The target is thioredoxin-dependent peroxiredoxin.

Target sequence: MEGCLRVGQDAPDFMATAVYDQEFKTIKLSDYAGSKYVVLFFYPLDFTFVCPTEITAFSDRYEDFAALETEILGVSVDSEFSHLAWIQTERKSGGVGDLAYPLVSDIKKEISTAYNVLDPDAGVALRGLFIIDKEGVIQYATINNLSFGRNVDETLRTLQAIQYVQSHPDEVCPAGWQPGDKTMTPDPVKSKEFFAEV

Starting binder sequence: GLEMFEIFVDAMELMAKENPDEDDYLEEAIRLAEYFRAILDEVDEDDEDYEFAEEMKEMLEALEEEAKEYLEENNQ

Modelled complex:
């Protein structure tokens, strides 16, 4: 019985049609391994009201992710034809406009199923977001219900915490850590240095 | 602003024409047409967009019927 997805496990691979730069492209998730982190996020449908706010917010902040060697992929059960129409529609008219990252079509619902975010009754993806490291391992996962979106600043914060601890394996980021804050060493003697500065 | 529904209908028509033997694409066209028709049903009769909304619902219904015809042909 496969499909019990956990943080710390390999991200389920996929190959699917996506829309980027006004063209249909094939995206294979494992192609990013070794070179980039991936923020893989799911949303229920194109041409709805909550989804555009998240889609455009990630696009507006794309350069922050790119500077962290991170690609963004948006996934919904819509076809690539719907994705293309949506990026060709201006934000003020209900679209998302041109995006800095690809929208992936999960029309067969295989990706959403593998990531355990498919609502089988509604046939759409819940608002899952996954951060996948350069080894192809899931380091972070959230799943929001359909009526409220995700926070780009929190995604960026978490991405940077992941990258920091991966480059500093003897340190941990404490609760509420922001880039530039102090970290802890999980050792009884060295951890006192952190708490002494409270 | 309801012009996004016209763009949606055009995209779904293209999807169905390019993939008339792909049941997953046809089923998605039907599901989306039903979803957006339900949204357009909420447009009040005294809204300035009412006549446009009714026109779009007719186009979505026609799309749904066409996709269902392809599905029936594919399952014979």

All structures and binding outcomes here are predictions from computed models of the complex, not measurements.

## Trial 1: Y25H, R31M, F36W

The starting binder, the first parent, received three changes in helix 2. Y25 had lain against target S79, E80, F81 and I107, hydrogen bonding to E80; R31 had grazed target L45, V77 and V124; and F36 had rested on target F47. The set was predicted to destabilize the complex severely and was dropped. The variant could not be placed reliably, so no contacts explain the loss, though histidine may cover the tyrosine's broad patch poorly.

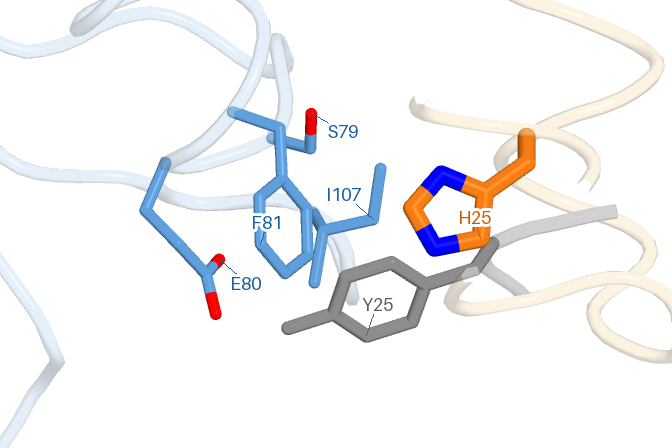
Y25H beside target S79, E80, F81 and I107, with the old side chain gray, the new one orange and target residues blue. Each close-up shows one of several predicted models, with close polar atoms joined by dashes; the description keeps to bonds found in a majority of the models.

## Trial 2: M15Q, K17E, L32Y

In helix 1, binder M15 had touched target F81, while K17 had no lasting partner. L32, in helix 2, had only brushed target L45 and D78. This variant was predicted to bind better and became the parent. Q15 kept the F81 contact, and Y32 met target F47 and D78, hydrogen bonding to D78 and the D46 backbone. Those bonds may have helped, but their contribution was not isolated.

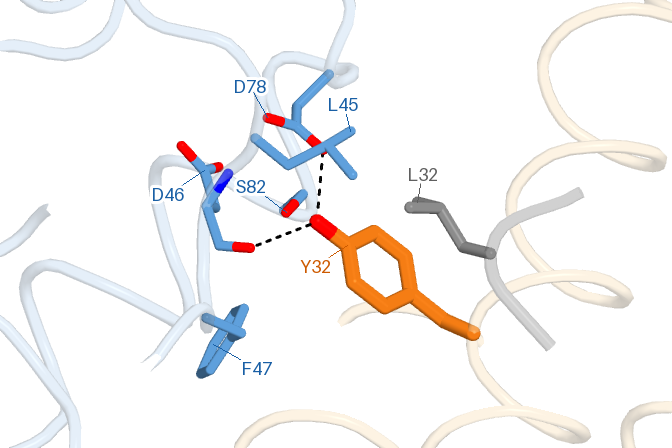
L32Y among target L45, D46, F47, D78 and S82.

## Trial 3: E28Q, Y32S

The new tyrosine, bonded to target D46 and D78, was replaced along with binder E28. That glutamate had contacted target I107 and hydrogen bonded to S79, but sat near the negative charge of D78. The result was a large predicted gain, and both changes were kept.

The binder shifted, bringing its M4 and F5 against target F49. Q28 lay on target V77 and I107, while S32 only skimmed L45 and D78. Relief of charge repulsion is a plausible cause, and the smaller serine may have allowed the shift. The tyrosine's hydrogen bonds were evidently dispensable here.

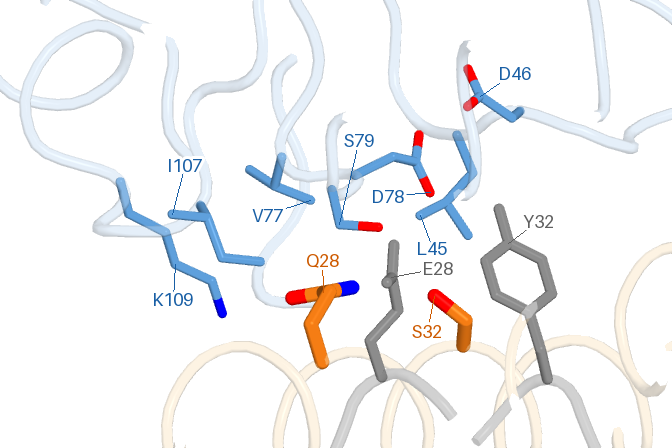
E28Q and Y32S with target L45, D46, V77, D78, S79 and I107.

## Trial 4: F5L, F8L, Q15Y, S32R

Binder F5 and F8 had leaned on target F49 and F47, respectively. Q15 had touched target F81 and hydrogen bonded to S79, and S32 had sat loosely by target L45 and D78. The combination was predicted to be strongly deleterious and was discarded.

L5 lost its contact, and binder M4 left target T48 and F49, although L8 stayed on F47. Y15 spread over target S79, F81 and I107 without the hydrogen bond. R32 formed a salt bridge with target D78, apparently too little compensation.

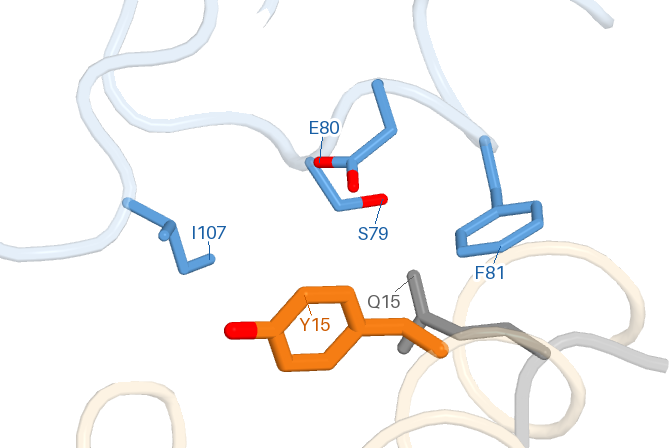
Q15Y beside target S79, E80, F81 and I107.

## Trial 5: E42K, K68E

Neither binder E42, in helix 2, nor K68, in helix 3, had touched the target consistently. Reversing both charges was predicted to be beneficial, and the pair was carried forward. The new side chains also made no steady contact, and some packing elsewhere disappeared, including binder F5 on target F49. The contacts do not explain this gain.

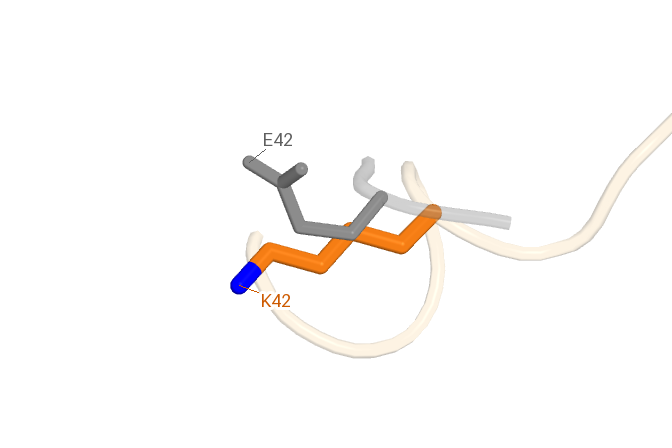
E42K, with no target residue close enough to be drawn.

## Trial 6: E18K, F36W

Binder E18 had just reached target F81, and F36 had sat against target F47. A large predicted loss followed, leaving the parent in place. K18 now lay on F81 and W36 remained on F47, while binder M12 lost F81. The cause is unclear, but tryptophan at 36 also featured in trial 1, so its larger ring may suit this site poorly.

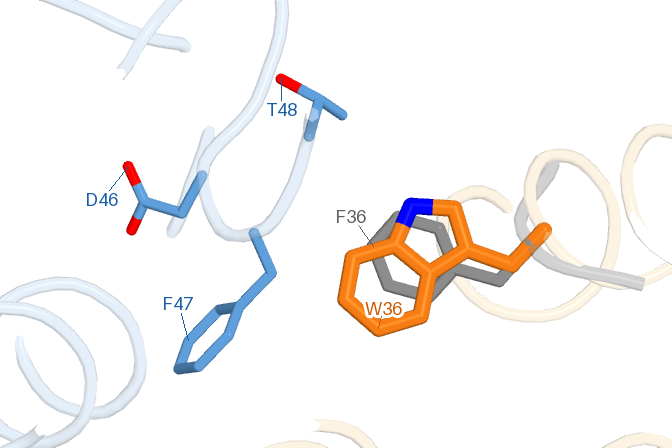
F36W next to target D46, F47 and T48.

## Trial 7: I7P, V9I

Both changes fell in helix 1, where I7 had contacted target F47 and V9 had no regular partner. They were predicted to be neutral and were not retained. P7 still met F47, and I9 stayed out of the interface. Proline usually disrupts a helix, but may have been tolerated this near its beginning.

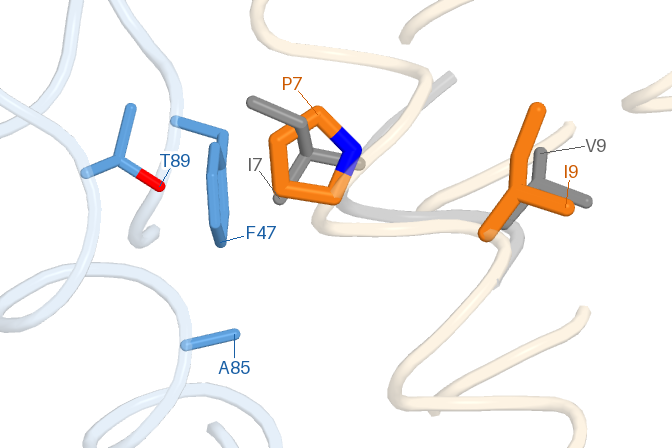
I7P and V9I with target F47, A85 and T89.

## Trial 8: F8N, Q15R, D24H, S32G

In the parent, F8 lay on target F47, Q15 engaged target S79 and F81, D24 formed a salt bridge with target K108, and S32 grazed target L45 and D78. The variant was predicted to bind far worse and was set aside. No dependable arrangement emerged. Losing an aromatic ring and a negative charge could each matter, as could placing flexible glycine within helix 2.

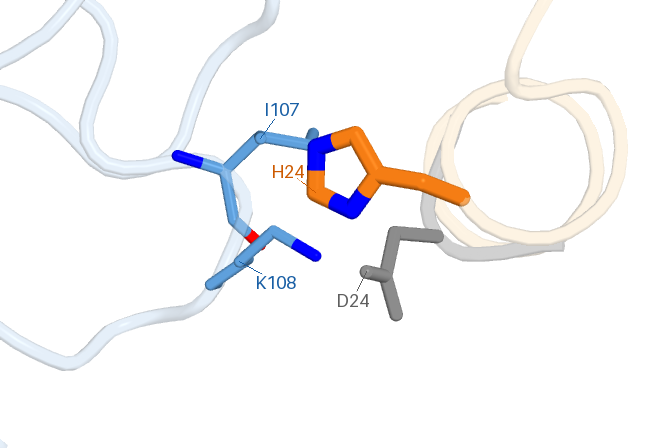
D24H near target I107 and K108, with the variant laid onto the parent's pose.

## Trial 9: F8S, D24W

This trial again replaced binder F8 and D24, the partners of target F47 and K108, but left positions 15 and 32 alone. The pair was expected to hurt badly, and the parent stood. Again the binder's placement was uncertain. Serine offers little nonpolar surface and tryptophan cannot form a salt bridge, so either change could have been responsible.

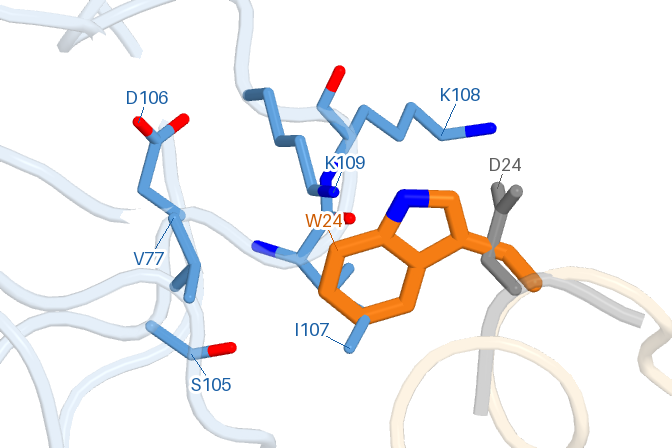
D24W near target D106, I107, K108 and K109, with the variant laid onto the parent's pose.

## Trial 10: Q15L, N19W

Binder Q15 and the loop residue N19 had both touched target F81, with Q15 also hydrogen bonding to target S79. Replacing them was predicted to destabilize the complex greatly, so neither change survived. L15 kept F81 but lost the bond, and W19 found no steady partner. A new salt bridge from binder E22 to target K108 did not rescue the variant. The edge of the F81 patch may prefer a polar amide to extra hydrophobic bulk.

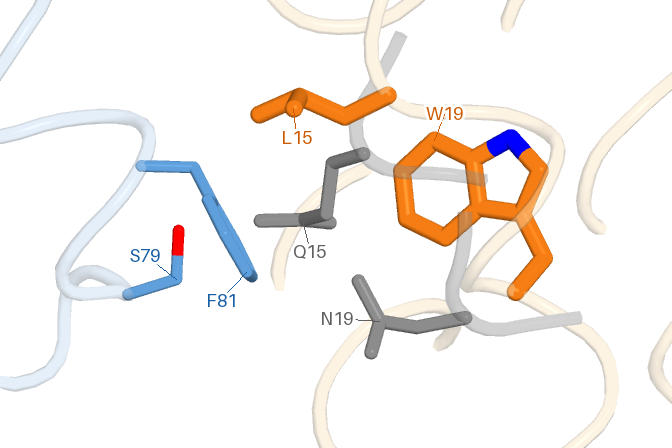
Q15L and N19W beside target S79 and F81.

## Trial 11: F5N, F8I, A11N, I39T

Binder F8 had pressed on target F47, which F5 only brushed. A11 had lightly touched target F81 and A85, and I39, in helix 2, had met target F49. Together the changes gave a large predicted loss and were dropped. Without a trustworthy model of the complex, one can only suspect that added polarity and the removal of both rings weakened a largely nonpolar face.

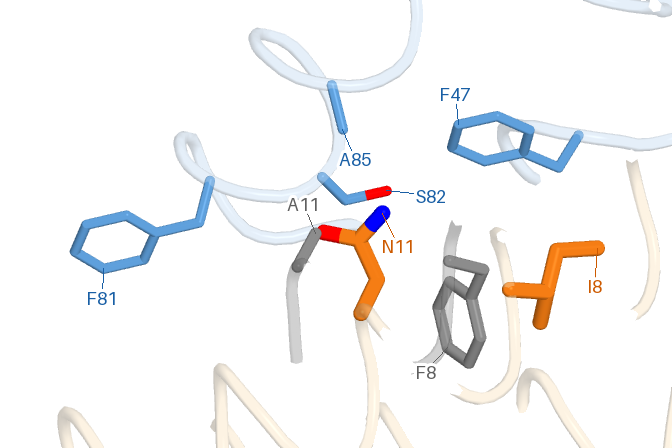
A11N and F8I with target F47, F81, S82 and A85.

## Trial 12: M4F, I7L, Y35S, I39W

Binder M4 had nestled against target F47, F49 and G94, while I7, Y35 and I39 had touched target F47, L45 and F49, respectively. This set was predicted to be highly deleterious and was not kept.

F4 moved to target T89 and S93, and L7 to target Q88. S35 hydrogen bonded to the target F47 backbone, and W39 stayed on F49. The start of helix 1 had thus left the target's two phenylalanines, perhaps because a rigid ring could not fit where flexible methionine had.

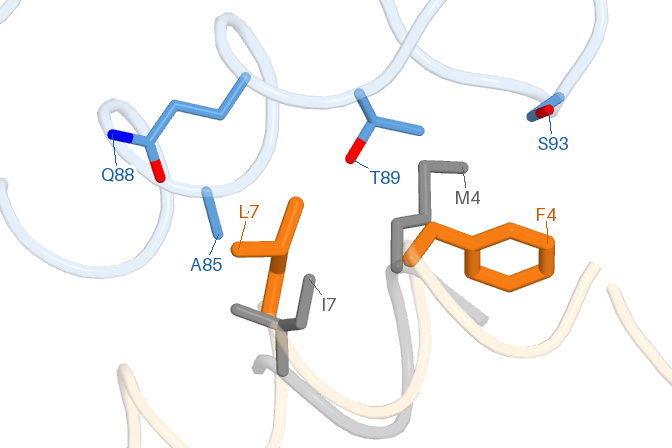
M4F and I7L near target A85, Q88, T89 and S93, with the parent laid onto the new pose.

## Trial 13: I7P, A29V, I39E, M56K

Binder I7 and I39 had rested on target F47 and F49, respectively; A29 in helix 2 and M56 in helix 3 had no persistent target contact. The changes were predicted to stabilize the complex, and all entered the parent.

P7 now touched target T89, and binder M4 gained a backbone-to-backbone hydrogen bond with target S93. Binder L14 met target F81 as M12 left it. E39 only grazed F49, and V29 and K56 remained outside the interface. A reseating of helix 1 may explain the gain, but proline cannot take sole credit, given the neutral result in trial 7.

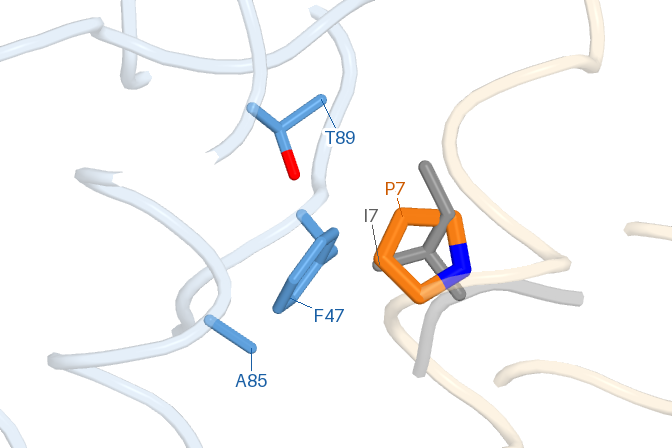
I7P beside target F47, A85 and T89.

## Trial 14: F8L, Q28K

Binder F8 had covered target F47, and Q28 had leaned on target I107. With both replaced, the design was predicted to bind much worse and was discarded. It had no reliable position on the target. Lysine might have complemented target D78, but K109 also lies nearby and could repel it. The smaller side chain at binder position 8 may have contributed too.

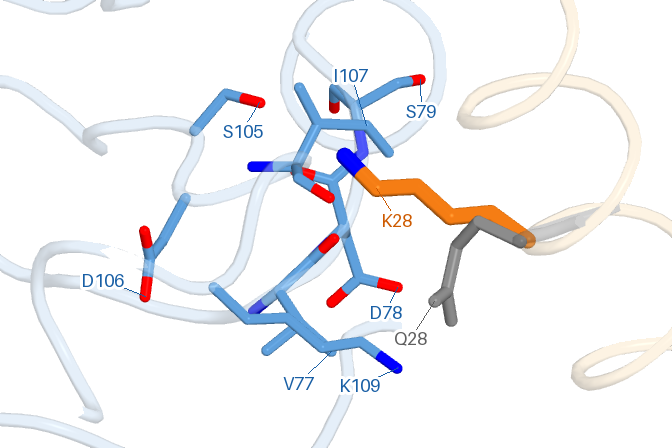
Q28K near target D78, S79, I107 and K109, with the variant laid onto the parent's pose.

## Trial 15: E18M, Y25F, Q28V

Binder E18 had contacted target F81, and Q28 target I107. Y25 had spanned target S79, E80, F81 and I107, with its hydrogen bond to E80. These changes were expected to hurt severely, and the parent was retained. The modeled placement was too uncertain to yield contacts. Phenylalanine lacks the hydroxyl that probably held E80, and valine is short and a poor helix former, so either could have contributed.

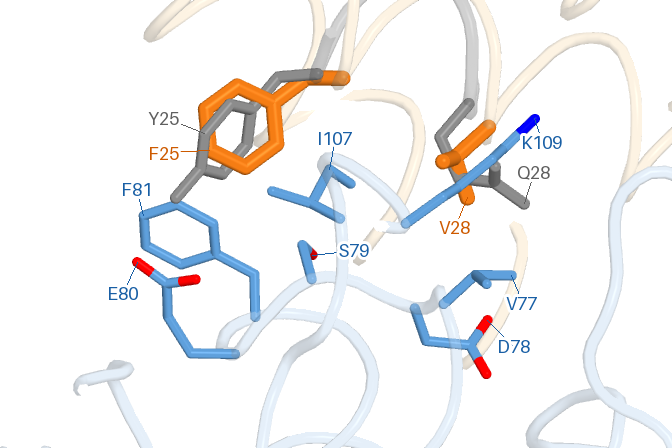
Y25F and Q28V among target D78, S79, E80, F81 and I107.

## Trial 16: F8L, E18M, F36Y

Binder F8 and F36 had shared target F47, with F36 also touching T48, and E18 had lain against target F81. The combination was predicted to be neutral and was not adopted. L8 and M18 kept their partners, while Y36 stayed on F47 and hydrogen bonded to the target D46 backbone. Leucine could therefore serve at position 8 in this setting. Either the new bond offset its cost, or the losses in trials 4 and 14 came mainly from the accompanying changes.

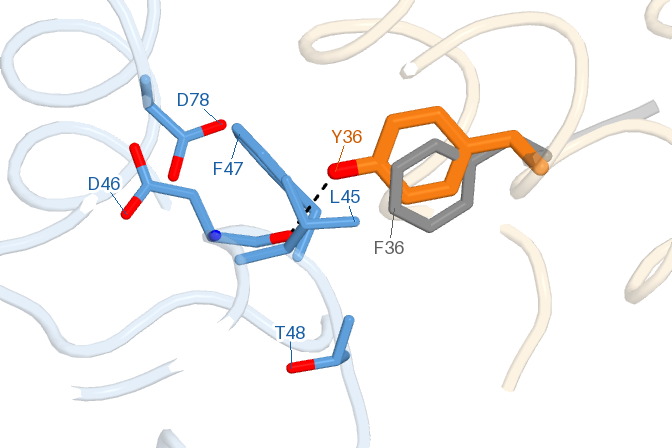
F36Y with target L45, D46, F47, T48 and D78.

## The final design and what the target favors

The best design came from trial 13. It carried I7P, M15Q, K17E, E28Q, A29V, L32S, I39E, E42K, M56K and K68E, and was predicted to bind far better than the start, with a confidently modeled interface.

Final binder sequence: GLEMFEPFVDAMELQAEENPDEDDYLEQVIRSAEYFRAELDKVDEDDEDYEFAEEKKEMLEALEEEAEEYLEENNQ

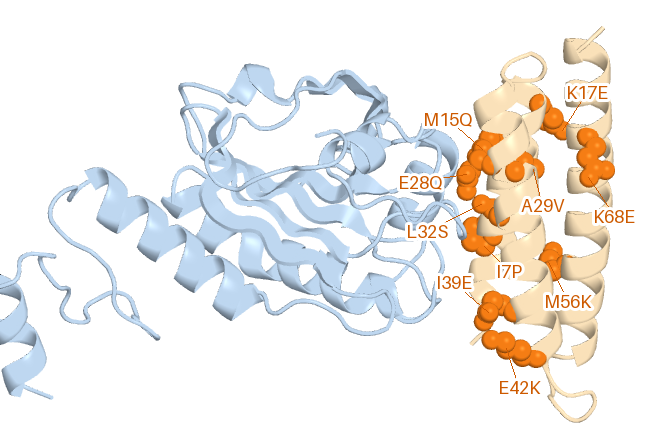
The whole final complex, with the target pale blue, the binder pale orange and side chains that differ from the start as orange spheres.

The predictions favor nonpolar cover for target L45, F47, T48 and F49, supplied by flexible methionine at binder position 4 and aromatic rings at 8, 35 and 36. Leucine at 8 was tolerated alongside tyrosine at 36. Around target S79, E80, F81 and I107, they favor side chains that both pack and hydrogen bond, namely binder Q15 and Y25, supported by L14 and E18. They also favor an acid at binder position 24 opposite target K108 and, near target D78, neutral glutamine at 28 paired with serine at 32.

Because changes always came in groups, the cautions are inferences. The predictions argue against polar residues at binder position 8, a bulky ring at 4, tryptophan at 36, either charge at 28, and replacements that give up the polar bonds of Q15, D24 or Y25.